The starting design was an 89-residue helical minibinder that lay with its first two helices against its target, a DUF2795 domain-containing protein from Paraburkholderia.

Target sequence: MTASAIPGESIDLQIADVLREVSFPTYKDALVDAAREAGASNEVLSMLDGLPEQDYADVTSVTRLIGGNYGPGLGA

Starting binder sequence: SMSLKELALEILADKDPDFGQRVAFAALYKAMKREGKKSEEEAELLVEVFDLQGIDYAIENENFGDMLEYLAKNHPKIAIEVIEAALKN

The predicted pose of the binder on its target:
């Protein structure tokens, strides 16, 4: 329990709402656009904009990369 | 579009659901809160999340305390199962 905002709840919930509304396959800019249209926070928009530019066949291809440190931080 | 439950199920079917489990947890928690006592299936899927992640991951989730309190009120038997699954690891 925290006395402040719950960042994971607000970010993770916003991401869940975006991903369930998007039609797959998709791409990074479409995810960002969908999040912007849904009114997602600038933090969520930045996370999505930081995704690698590649085709995303399904929800799991996106969720494996969620988090602002996927590059050098993934697996390390 | 998918329901929150369907989204969580798709993520949890992944062999390596790594950071996706946070999104699945958030989706199940939101769906459970929206449905209250009618959300037994969502609550049971939360048991699976904690069975996979163990207590250490549950404690790091900032929503864990609120989730457990909500489960204790709405699905008390499942709340016990969540605790037991978390403590198994």
């Amino acid at each position: 329990m925290t006395a402040s905002a719950i960042p994971g709840e607000s970010i993770d919930l916003q991401i869940a709402d975006v991903l369930r509304e998007v039609s797959f396959p998709t791409y990074k800019d479409a995810l960002v656009d969908a999040a912007r249209e849904a009114g997602a926070s600038n933090e969520v928009l930045s996370m999505l904009d930081g995704l690698p530019e590649q085709d995303y066949a399904d929800v799991t291809s996106v969720t494996r990369l969620i988090g602002g440190n996927y590059g050098p931080g993934l697996g390390a | 579009s998918m329901s929150l439950k369907e989204l969580a199920l798709e993520i949890l079917a992944d062999k390596d659901p790594d950071f996706g489990q946070r999104v699945a947890f958030a989706a199940l928690y939101k769906a459970m809160k929206r449905e209250g006592k009618k959300s037994e299936e969502e609550a049971e899927l939360l048991v699976e999340v904690f069975d996979l992640q163990g207590i250490d991951y549950a404690i790091e989730n900032e929503n864990f305390g609120d989730m457990l309190e909500y489960l204790a009120k709405n699905h008390p038997k499942i709340a016990i199962e969540v605790i037991e699954a978390a403590l198994k690891n």

Every complex described here was modelled, and every binding outcome was predicted from those models rather than measured.

On the binder's first helix, L7 rested against target A16, L19, R20 and V59, and I11 also met V59. On its second helix, V23 and A26 covered target D12, L13 and A16. Salt bridges flanked these contacts, joining binder D14, R22 and K30 to target R64, D12 and D17, respectively. Each variant was made from, and compared with, the best design so far, called the parent.

D66E lengthened an acidic side chain in the binder's fifth helix, where D66 had no steady contact with the target. Introducing it sharply decreased the predicted affinity. The variant could not be placed on the target with confidence, and the contacts do not explain why so mild a substitution cost so much.

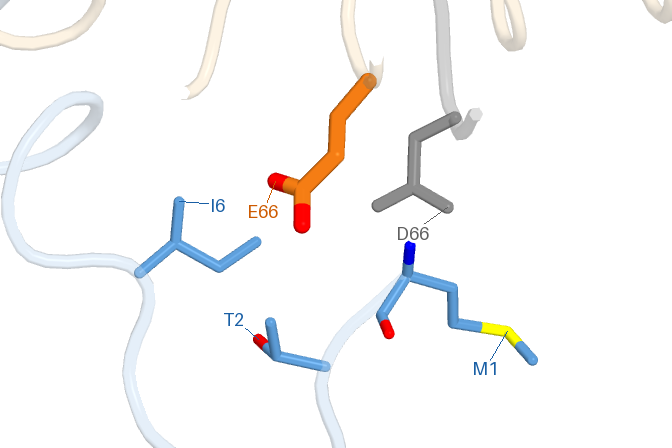
D66E laid onto the parent's pose, with the old side chain in gray, the new one in orange, and target M1, T2 and I6 in blue. Here and below, any dashes link polar atoms that lie close in one sampled model; only those that persist from model to model count as bonds in the text.

Y29R exchanged an aromatic ring for a positive charge in the second helix, at a position with no lasting target contact. It was expected to lower affinity greatly, and no reliable binding pose emerged. The tyrosine may have supported the binder's own fold, though the interface contacts cannot show this.

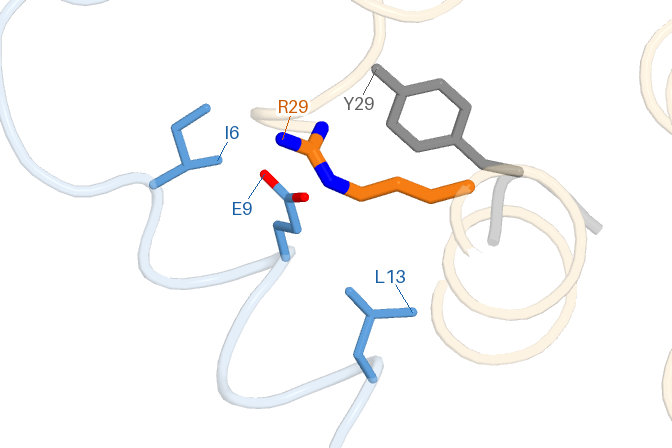
Y29R laid onto the parent's pose, with target I6, E9 and L13.

M2E altered the binder's N-terminal loop, where M2 lay against target R20 and shared a backbone-to-backbone hydrogen bond with it. The binding prediction was a loss. E2 held neither contact, and binder S1 left target E21, although new contacts formed elsewhere with target I15 and S10. Glutamate has the same backbone groups as methionine, so the old side chain probably helped hold the loop where that bond could form.

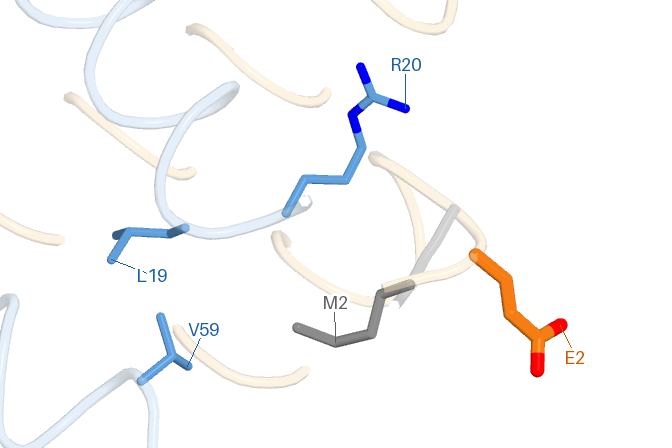
M2E with target L19, R20 and V59.

L4A trimmed a first-helix leucine that leaned on target R20. Under this substitution the modelled interface became stronger, and the variant became the parent. A4 only grazed R20, while binder E10 gained a hydrogen bond to the backbone of target V59. A small, helix-favoring residue may have let the helix settle more comfortably.

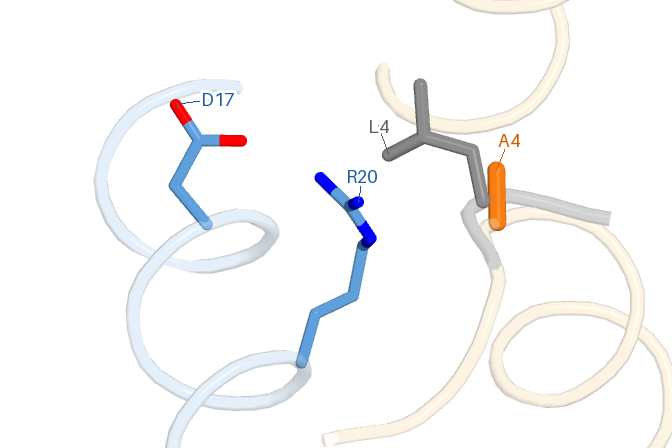
L4A with target D17 and R20.

Y57F removed a hydroxyl from a fourth-helix residue that did not engage the target. Introducing it left predicted affinity about the same, and the parent was kept. F57 also made no steady contact, which may explain the tolerance. Binder F19, V23 and Y29 picked up contacts with target D12, T63 and L13, respectively, without evident benefit.

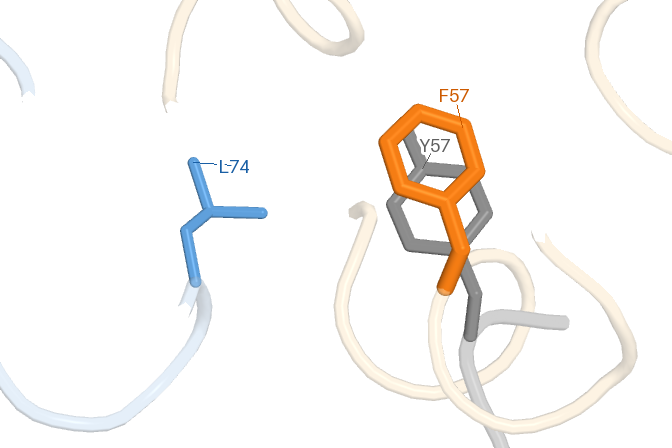
Y57F with target L74.

K30R kept the positive charge at a second-helix position that touched target L13 and formed a salt bridge with target D17. It was expected to leave affinity essentially intact and was not carried forward. R30 retained both contacts and added a bridge to target E9, but also approached the positive target R20. The added attraction and repulsion may have cancelled, or these peripheral charges may simply have mattered little.

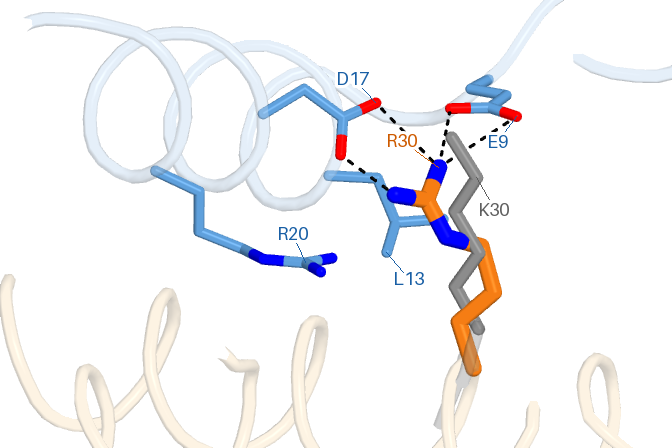
K30R with target E9, L13, D17 and R20.

L7R put a charge in place of the first-helix leucine nestled against target A16, R20 and V59. The computed result was a large loss, with no dependable placement of the binder. Leucine suits a patch formed by alanine, valine and the hydrocarbon stem of an arginine. The new residue would probably have had to bury its charge there, next to the like charge of R20.

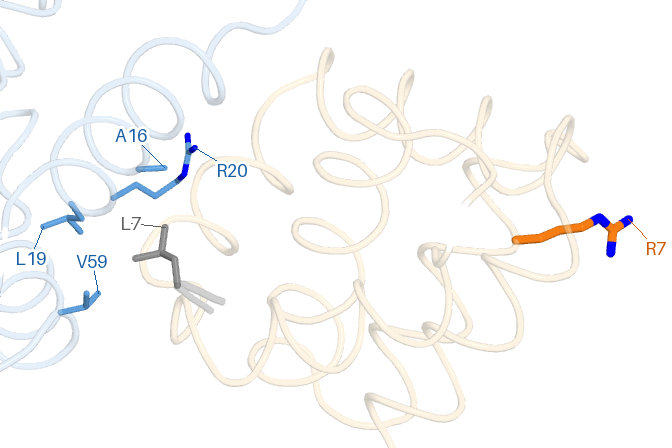
L7R laid onto the parent's pose, with target A16, L19, R20 and V59.

A26W and N63F came together. In the second helix, A26 sat against target D12 and L13, while N63 in the fifth had no steady partner on the target. Under the pair, the modelled interface became much weaker. W26 still touched only D12 and L13, and F63 gained nothing. Tryptophan may have crowded a closely fitting spot, but the two effects were not separated.

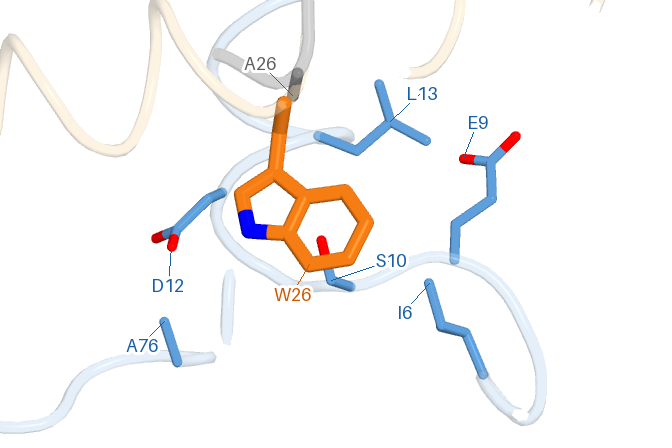
A26W with target I6, E9, S10, D12, L13 and A76.

L7E placed an acid at the contact with target A16, R20 and V59, while E62I changed a binder loop residue with no regular target contact. Introducing both greatly decreased predicted affinity and left the pose uncertain. E62I may have contributed, but the result fits the idea that position 7 tolerates neither sign of charge.

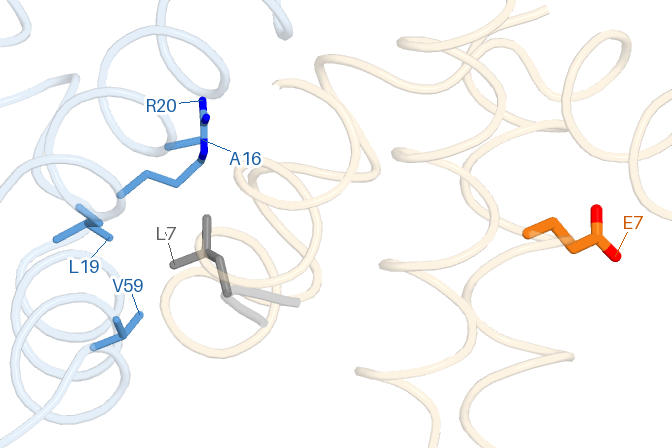
L7E laid onto the parent's pose, with target A16, L19, R20 and V59.

A26Y, made alone, enlarged the alanine facing target D12 and L13. It was expected to lower affinity severely, and no convincing complex was obtained. Here the loss could be assigned to position 26. The binder's helix probably passed close enough to the target that a methyl group fitted and an aromatic ring did not, which would also suit the tryptophan result.

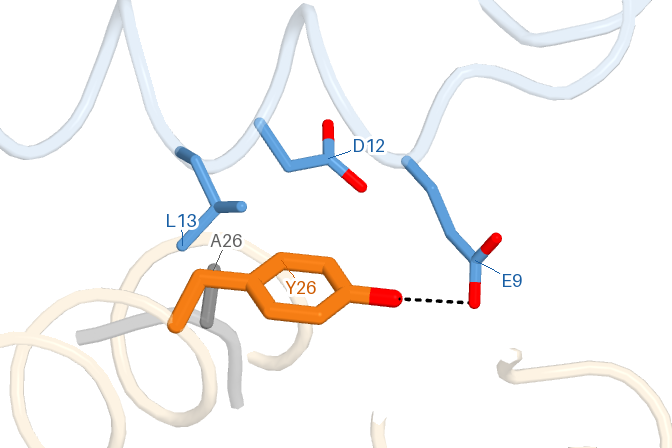
A26Y with target E9, D12 and L13.

F19D and A27P both fell in the second helix. F19 lay among target I15, I66, G67 and P72, whereas A27 just brushed target L13 and A16. The binding prediction was a heavy loss, without a trustworthy pose. Either substitution could have been responsible: aspartate brings charge to a largely nonpolar surface, and proline in mid-helix breaks the backbone's hydrogen bonding.

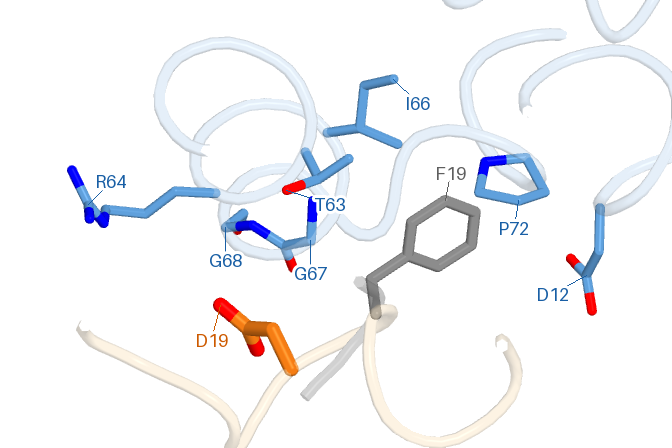
F19D laid onto the parent's pose, with target residues including D12, T63, I66, G67 and P72.

L7D and A26H changed the leucine against target A16, R20 and V59 and the alanine against target D12 and L13. Under these substitutions the predicted interface became far weaker, and the binder had no well-defined seat. Their shares are unknown, but charge at position 7 and bulk at position 26 had each accompanied losses before.

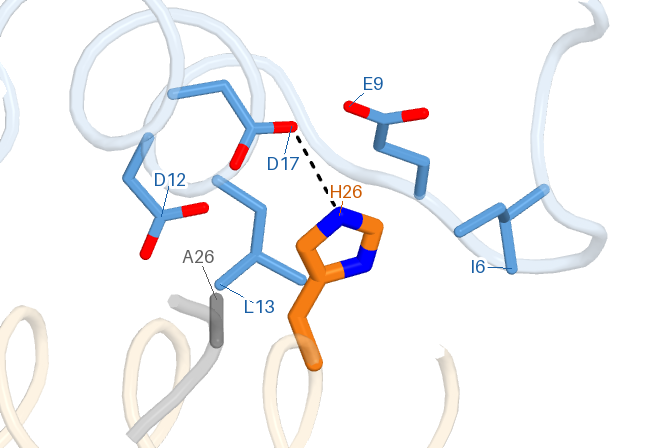
A26H with target I6, E9, D12, L13 and D17.

S3Y enlarged a binder loop residue that skimmed target R20, and F19L replaced the ring lying on target I15, I66, G67 and P72. Introducing the pair steeply decreased computed affinity, and the binding arrangement was unresolved. Leucine is nonpolar but may not cover this surface as a flat ring does. Harm from the new tyrosine is also possible.

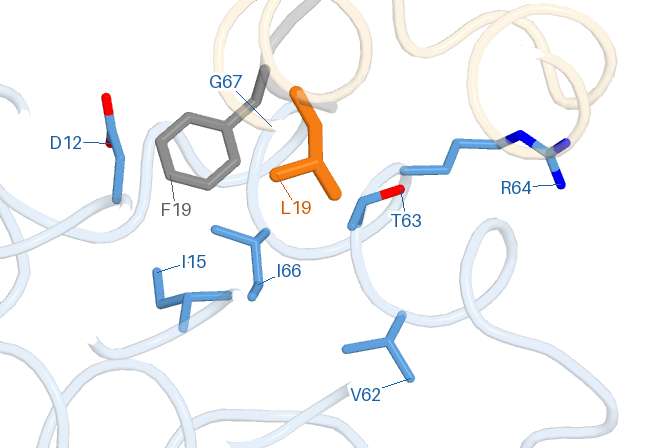
F19L laid onto the parent's pose, with target residues including I15, T63, I66 and G67.

E41D and N63Y, in the third and fifth helices, replaced residues with no persistent target contacts. They were expected to leave affinity roughly intact, and neither was kept. D41 remained uninvolved, while Y63 touched target S10 and L13 and hydrogen-bonded to the S10 backbone. Binder K30 shifted its packing from target L13 to target D17, and binder M2 stopped resting on target R20, so gains and losses may have balanced.

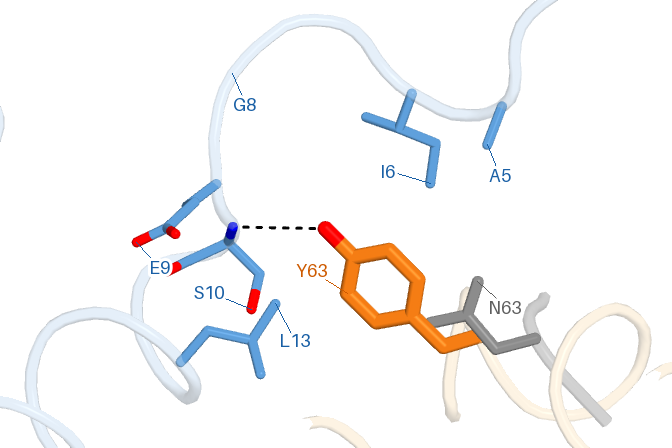
N63Y with target residues including E9, S10 and L13.

P17D changed the loop between the binder's first two helices, where the proline had no steady hold on the target. The computed result was a large gain, and this variant, still carrying L4A, became the parent. The binder's new D17 hydrogen-bonded to target T63 and lay against T63 and R64. An acid plausibly suited that hydroxyl and nearby positive charge, and removing proline may also have relaxed the loop. Contacts shifted elsewhere too: binder L7 traded target A16 for L19, binder I11 reached target T60, and binder K30 bonded to the backbone of target L13, while binder R22 lost its packing against target D12.

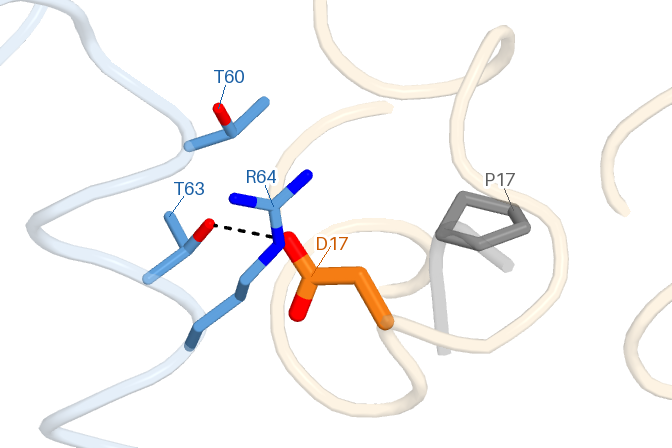
P17D with target T60, T63 and R64.

I11L reshaped a first-helix residue touching target V59 and T60, and K38L replaced a loop lysine that did not engage the target. Under the pair the modelled interface became stronger, and both passed into the new parent. L11 kept its neighbors and added target T63, while L38 made no steady contact. Binder L7 regained target A16, although target R20 lost a salt bridge to binder E35 and had the positive binder R34 nearby. Leucine's different branching may have fitted the surface better, but neither substitution can be credited alone.

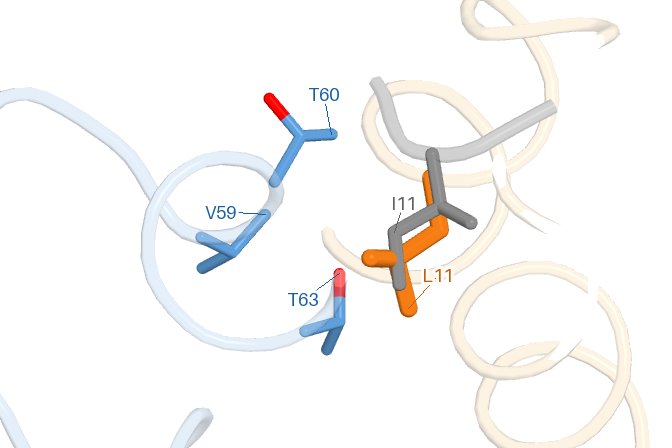
I11L with target V59, T60 and T63.

K30G removed the second-helix side chain that bridged to target E9 and D17 and hydrogen-bonded to the backbone of target L13. Introducing it left predicted affinity about unchanged, and the parent was retained. G30 scarcely reached L13, and binder F19 and V23 lost touch with target D12, but binder R34 formed a bridge to E9. That may have compensated. Taken with K30R, the result also suggests that these salt bridges contributed little overall, as is common for charges exposed to water.

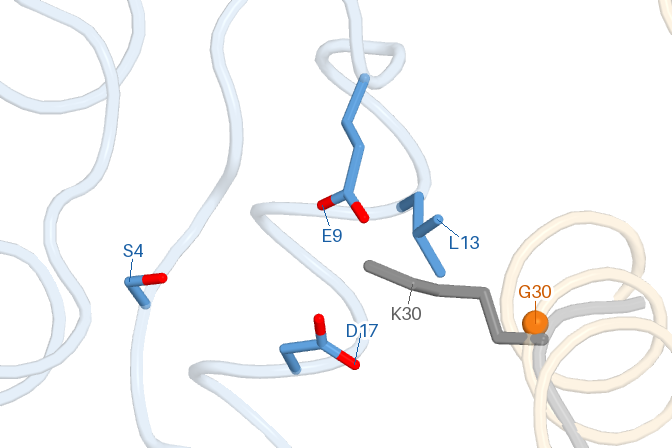
K30G with target S4, E9, L13 and D17.

The best design overall carried L4A, I11L, P17D and K38L. It was predicted to bind far better than the starting design, and its interface was modelled with confidence.

Final binder sequence: SMSAKELALELLADKDDDFGQRVAFAALYKAMKREGKLSEEEAELLVEVFDLQGIDYAIENENFGDMLEYLAKNHPKIAIEVIEAALKN

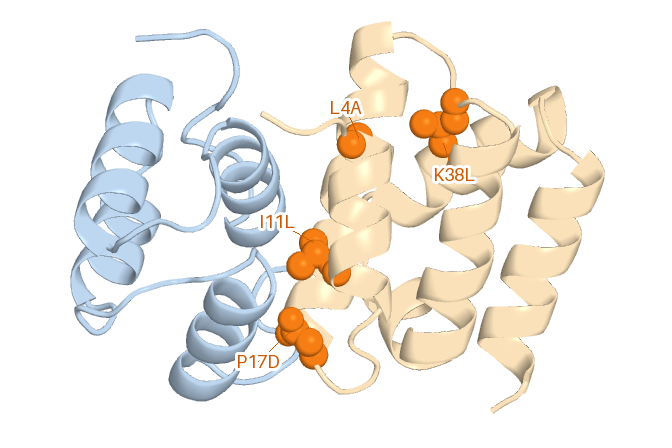
The whole final complex, with the target in pale blue, the binder in pale orange, and the side chains that differ from the start as orange spheres.

For this target, the predictions favored a closely fitted nonpolar center. That meant leucine at binder position 7 against target A16, L19, R20 and V59, and an aliphatic residue at 11 against target V59, T60 and T63. On the second helix, they favored a small residue at 26 against target D12 and L13. Binder F19 covered target I15, I66 and G67 and appeared worth keeping, although it was only changed alongside other residues. Binder V23 completed the patch but was never varied.

Around that center, the predictions favored aspartate at binder position 17, facing target T63 and R64, along with alanine at 4 and methionine over glutamate at 2. Position 30 accepted lysine, arginine or glycine. They disfavored charge at 7 and bulky rings at 26, and the losses at binder Y29 and D66 argued against assuming that a residue without target contacts is free to change.